# Nanobody substitutions against a Fervidobacterium putative transcriptional regulator

Target, a putative transcriptional regulator from Fervidobacterium: MWFVVDYHSPVPIYVQIKEKVKVLILSGKLKPGDFLPSIRTLAKDLGVNVNTVARAYRELELEGVIRAERGEGYTVVGLENAVHEKIKQQIITELESVLRRCKELKIDKSTVFSLVEKIYQQSTQSSHQYKEGENNGN

Starting nanobody, numbered sequentially along the chain: QVQLQESGGGLVQPGGSLRLSCAASGTIFSELDLGWYRQAPGKERELVASITPKDYIIYAESVEGRFTISRDNVKNTLYLQMNSLKPEDTAMYYCRDILSGSWGQGTQVTVSS

All structures and binding outcomes here were predicted by computation, and none was measured.

1. Serine 50 to arginine in CDR2, with leucine 99 to phenylalanine in CDR3, was predicted to impair binding relative to the starting nanobody. Ser50 had grazed the target's Arg58, and Leu99 had rested against its Ile39 and Val50. No reliable pose emerged, so repulsion between the arginines and crowding by the ring remained only possibilities.

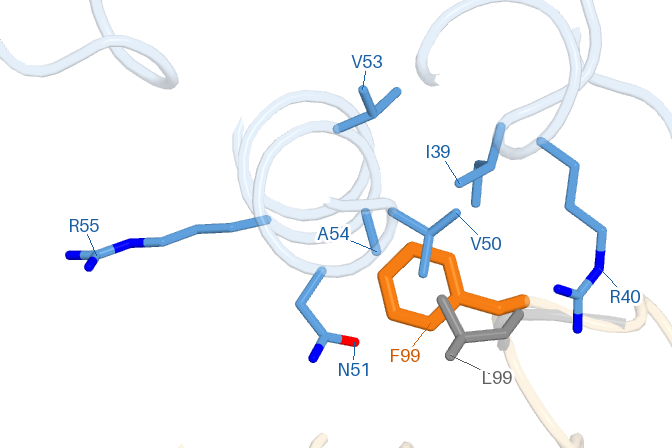
Leucine 99 (gray) to phenylalanine (orange), overlaid on the earlier pose, with target residues including Ile39 and Val50 in blue. Each close-up shows one of several predicted models, with close polar atoms joined by dashes; the text follows the consensus of the predictions, so the two can differ.

2. Leucine 99 to methionine alone was expected to reduce affinity. The binder could not be placed with confidence. Although methionine is also hydrophobic, branched leucine may have fitted target Ile39 and Val50 better.

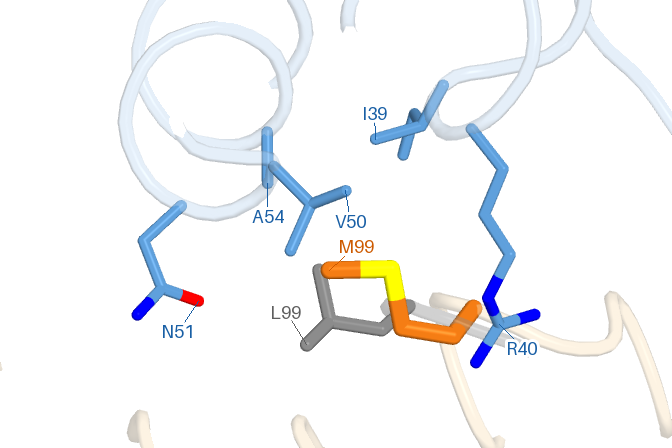
Leucine 99 to methionine, near target Ile39 and Val50.

3. With isoleucine 58 to leucine in CDR2 and serine 100 to aspartate in CDR3, predicted affinity increased, and this design became the running best. Leu58 kept the contact with target Leu62 and also reached target Arg58. Ser100 had only brushed the target's Arg40 and Glu72, whereas Asp100 formed a salt bridge with Arg40. Either substitution could have supplied the gain.

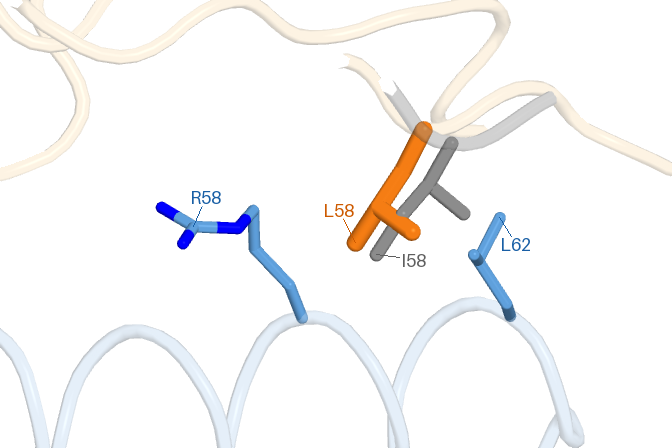
Isoleucine 58 to leucine, beside target Arg58 and Leu62.

4. Tyrosine 56 to aspartate in CDR2 was predicted to improve binding and was carried forward. Neither residue touched the target consistently, so direct contacts did not explain the result. A negative charge may have suited the arginine-rich target surface.

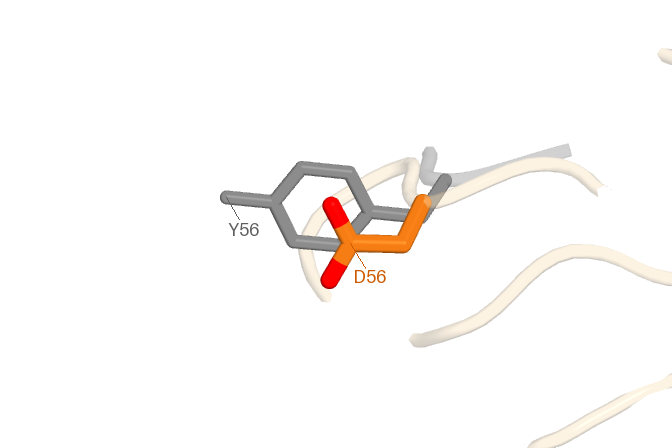
Tyrosine 56 to aspartate, with no target residue close enough to draw.

5. Arginine 96 to proline and leucine 99 to serine, both in CDR3, gave a design expected to be a much weaker binder. Arg96 had hydrogen-bonded to target Tyr74, which proline's side chain cannot do, and serine offered little hydrophobic surface for target Ile39 and Val50. No dependable complex was obtained, and the two effects could not be separated.

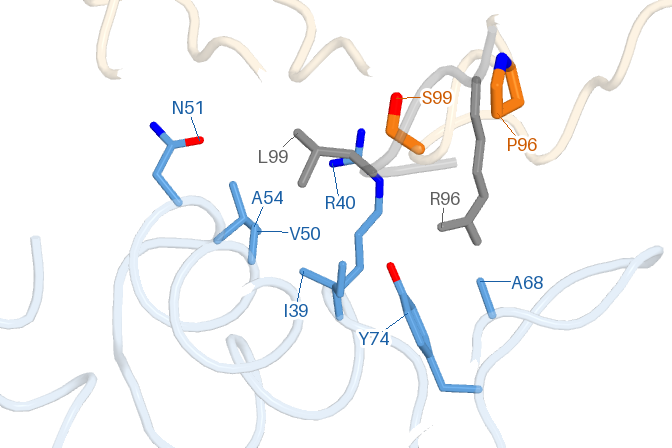
Arginine 96 to proline and leucine 99 to serine, overlaid on the earlier pose near target Ile39, Val50 and Tyr74.

6. Aspartate 56 to phenylalanine, with aspartate 100 to arginine, was expected to reduce affinity greatly. The new pose was uncertain, but both recently added negative charges were gone, and the salt-bridge partner of target Arg40 had become a residue likely to repel it.

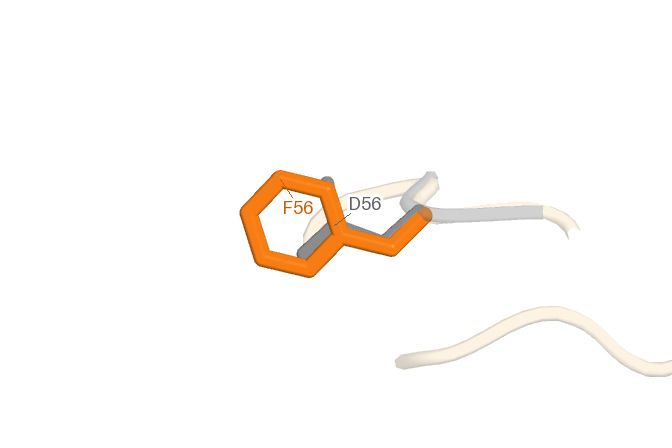
Aspartate 56 to phenylalanine, overlaid on the earlier pose, with no target residue close enough to draw.

7. Glycine 101 to proline in CDR3 sharply decreased predicted affinity. Gly101 had only skimmed target Gly71, and the variant had no trustworthy placement. Proline's rigid backbone may have distorted the loop carrying Leu99 and Asp100.

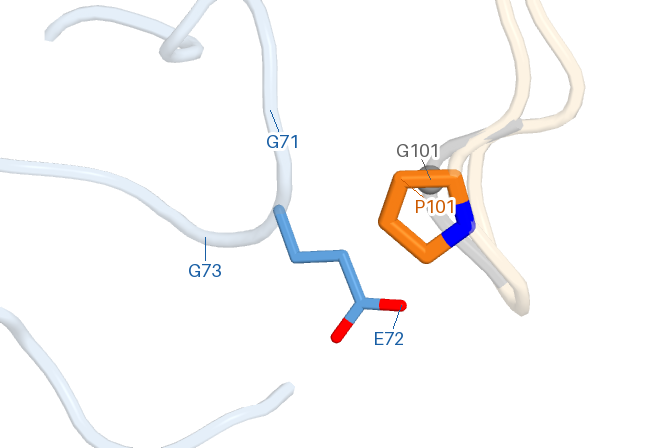
Glycine 101 to proline, beside target Gly71, Glu72 and Gly73.

8. Serine 50 to glutamate and threonine 52 to glutamine, both in CDR2, were predicted to impair binding severely. In the running best, Ser50 hydrogen-bonded to target Arg58 and Thr52 lightly touched it. The new contacts could not be established, but the longer side chains may have lacked room, despite glutamate's complementary charge.

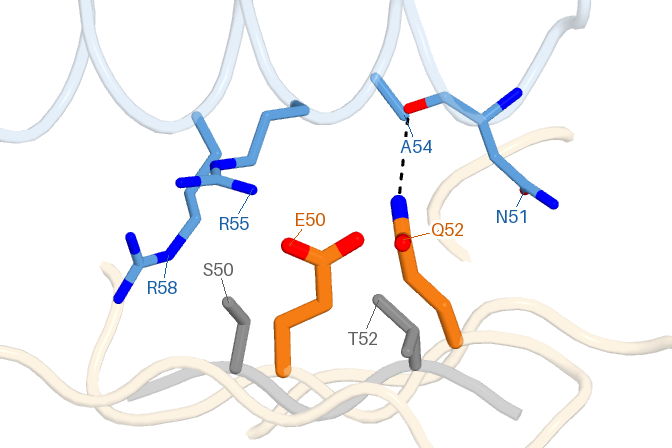
Serine 50 to glutamate and threonine 52 to glutamine, near target Asn51, Arg55 and Arg58.

9. Leucine 58 to isoleucine, a reversion, combined with leucine 99 to proline, was expected to make a far weaker binder. Leu58 had lain against target Arg58 and Leu62, and Leu99 against target Ile39 and Val50. No reliable pose was found. Proline may have both reduced the hydrophobic contact and bent CDR3.

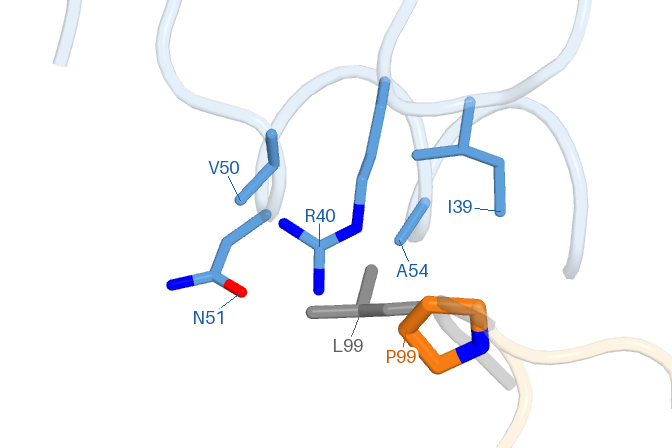
Leucine 99 to proline, overlaid on the earlier pose near target Ile39 and Val50.

10. After threonine 52 to valine and aspartate 100 to tyrosine, predicted affinity decreased. Val52 grazed target Arg58 just as threonine had. Tyr100 lay against target Arg40 and hydrogen-bonded to it, but these neutral contacts apparently did not make up for the salt bridge.

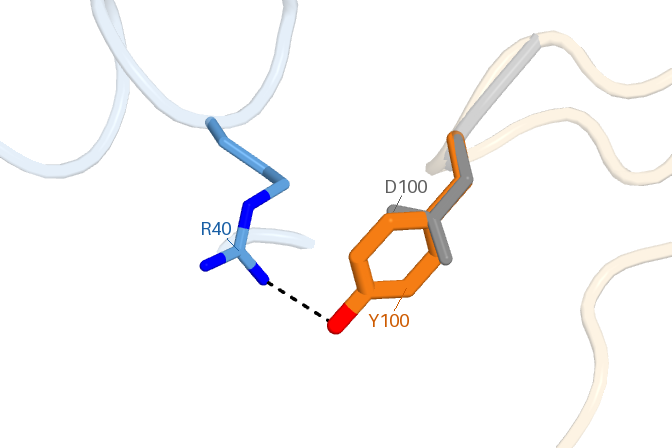
Aspartate 100 to tyrosine, beside target Arg40.

11. Aspartate 33 to threonine in CDR1, with threonine 52 to aspartate, was expected to enhance affinity greatly, making this the running best. Position 33 traded a salt bridge with target Arg58 for a hydrogen bond to target Asn51, while Asp52 only brushed those two residues. Elsewhere, Ser50 settled against target Arg58 and Asp56 gained packing and a salt bridge with target Arg55, although Leu99 lost target Ile39. The benefit may have come from CDR2 seating better on the target helix, but neither substitution was tested alone.

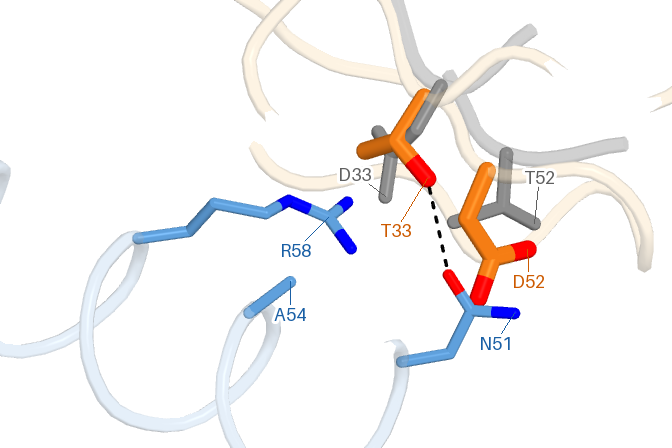
Aspartate 33 to threonine and threonine 52 to aspartate, near target Asn51, Ala54 and Arg58.

12. Serine 50 to asparagine was predicted to impair binding substantially. Asn50 still touched and hydrogen-bonded to target Arg58, and Thr33 gained contact with that arginine. However, Ser50's backbone hydrogen bond with Arg58 disappeared, and both Asp56 and Leu58 lost their packing against target Arg55. The larger side chain may have pushed CDR2 out of position.

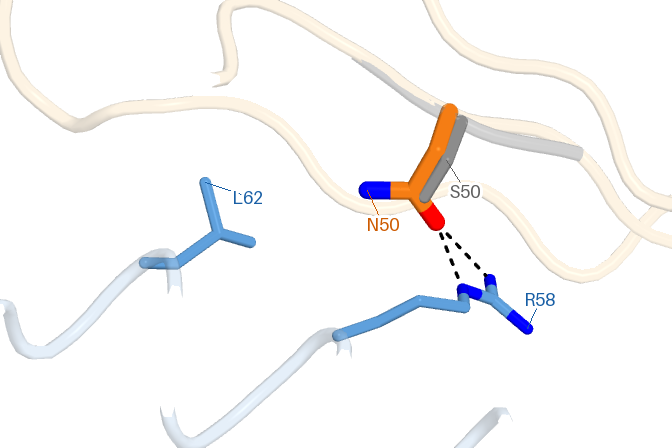
Serine 50 to asparagine, beside target Arg58 and Leu62.

13. With arginine 96 to leucine and isoleucine 98 to tryptophan in CDR3, predicted affinity decreased steeply. Arg96 had leaned on target Tyr74 and hydrogen-bonded to it, while Ile98 had met target Arg58. The variant's pose was unresolved, leaving the missing hydrogen-bond donor and tryptophan's bulk as plausible causes.

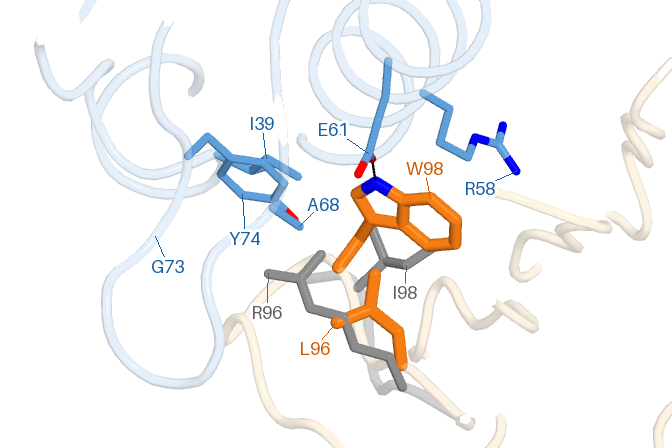
Arginine 96 to leucine and isoleucine 98 to tryptophan, near target Arg58, Glu61 and Tyr74.

14. Proline 53 to serine in CDR2 left predicted affinity essentially unchanged, and the running best kept proline. Packing against target Asn51 gave way to a hydrogen bond, and Asp52 gained closer contact with the same residue. The exchange appeared roughly even.

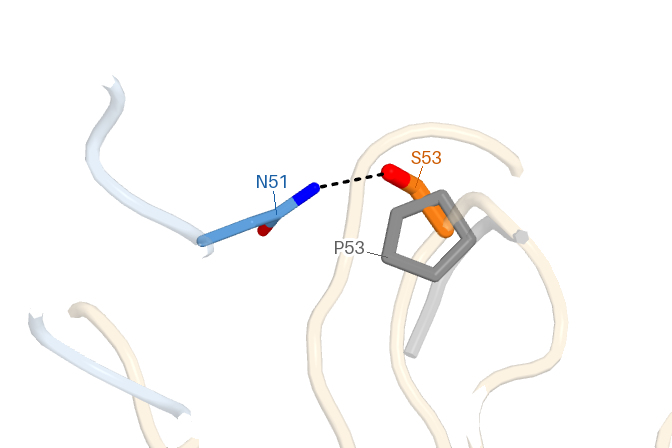
Proline 53 to serine, beside target Asn51.

15. Aspartate 52 to glycine and isoleucine 57 to threonine in CDR2 were expected to reduce affinity. Both original residues had touched the target only lightly. Thr33 gained contact with target Arg58, but Asp56 lost its backbone hydrogen bond there, along with its packing and salt bridge to target Arg55. One or both replaced residues may therefore have helped position Asp56.

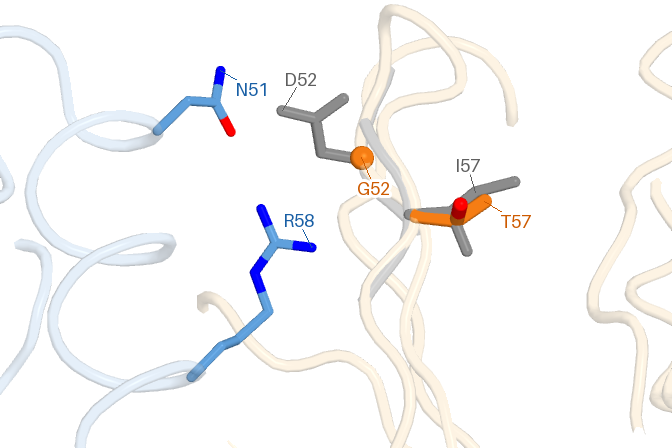
Aspartate 52 to glycine and isoleucine 57 to threonine, near target Asn51 and Arg58.

16. Leucine 58 to glycine yielded a design expected to be a much weaker binder. Leu58 had spanned the target's Arg55, Arg58 and Leu62, and without its side chain no convincing complex emerged. This suggested that the helix needed nonpolar packing as well as charge pairing.

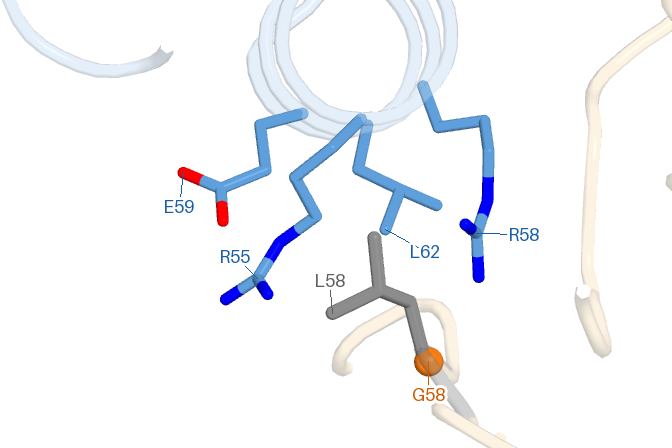
Leucine 58 to glycine, overlaid on the earlier pose near target Arg55, Arg58 and Leu62.

17. Aspartate 56 to asparagine, with leucine 58 to phenylalanine, was predicted to impair binding heavily. Asp56 had formed salt bridges with target Arg55 and Arg58, which a neutral amide cannot reproduce, and phenylalanine may have been too bulky for leucine's place. The new pose was uncertain, as was each substitution's share of the loss.

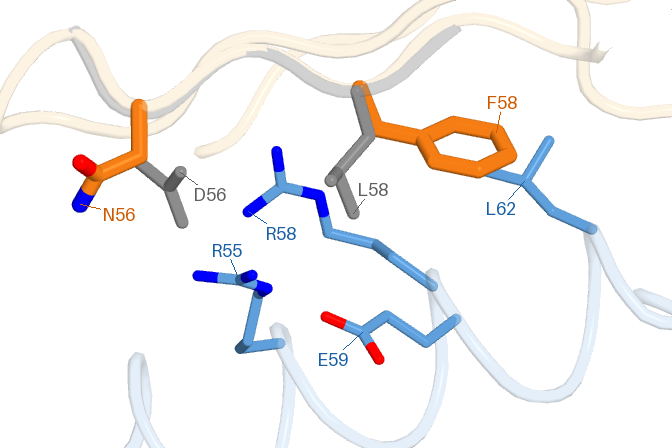
Aspartate 56 to asparagine and leucine 58 to phenylalanine, overlaid on the earlier pose near target Arg55, Arg58 and Leu62.

18. Aspartate 100 to tryptophan caused a large decrease in predicted affinity. It removed the charge that had paired with target Arg40, and the binder could no longer be placed reliably. This supported a role for the salt bridge, although added bulk may also have mattered.

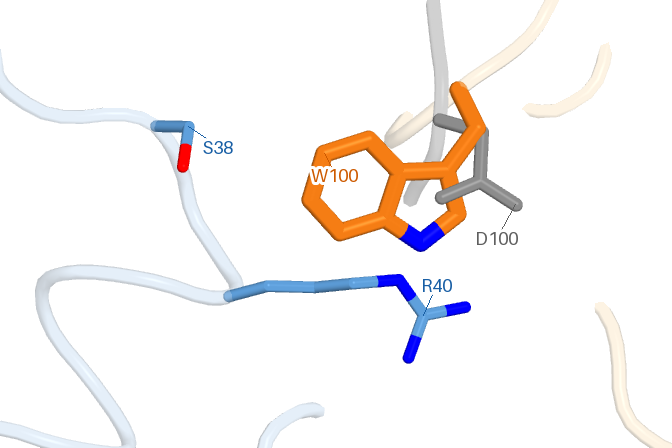
Aspartate 100 to tryptophan, overlaid on the earlier pose near target Ser38 and Arg40.

Design 11 was the best overall and was expected to be a far stronger binder than the starting nanobody. Its confidently modelled interface came with five substitutions: aspartate 33 to threonine, threonine 52 to aspartate, tyrosine 56 to aspartate, isoleucine 58 to leucine and serine 100 to aspartate.

Final sequence: QVQLQESGGGLVQPGGSLRLSCAASGTIFSELTLGWYRQAPGKERELVASIDPKDDILYAESVEGRFTISRDNVKNTLYLQMNSLKPEDTAMYYCRDILDGSWGQGTQVTVSS

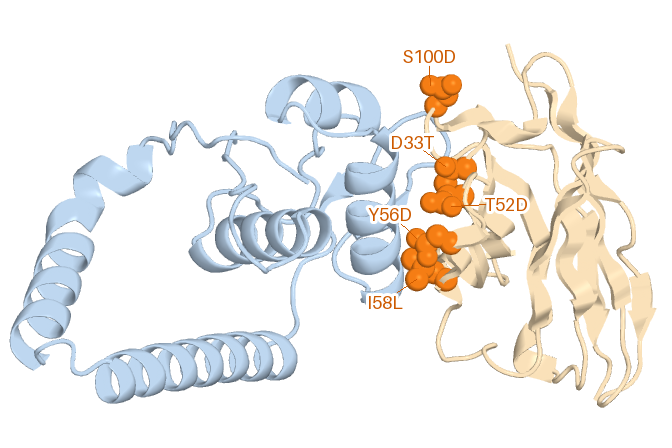
The final complex, with the target pale blue, the binder pale orange and the substituted side chains as orange spheres.

The predictions favored well-placed acidic side chains facing the target's arginines: binder Asp56 for Arg55 and Arg58, and binder Asp100 for Arg40. They also favored leucine at binder position 58 against the target helix, leucine at 99 against target Val50, and a small serine at 50 beside target Arg58. Binder Thr33 and Asp52 were favored as a pair, while position 53 accepted proline or serine.

The best model also retained binder Arg96 on target Tyr74 and binder Ile98 on target Arg58. Framework residues Tyr37, Leu47 and Trp103 covered target Glu61, Leu62 and Ala68 to Gly71, but were never varied. The predictions argued against removing the key negative charges, enlarging binder residue 50, stripping the side chain from Leu58, replacing Leu99, or introducing proline or large aromatic residues at the CDR3 positions tested.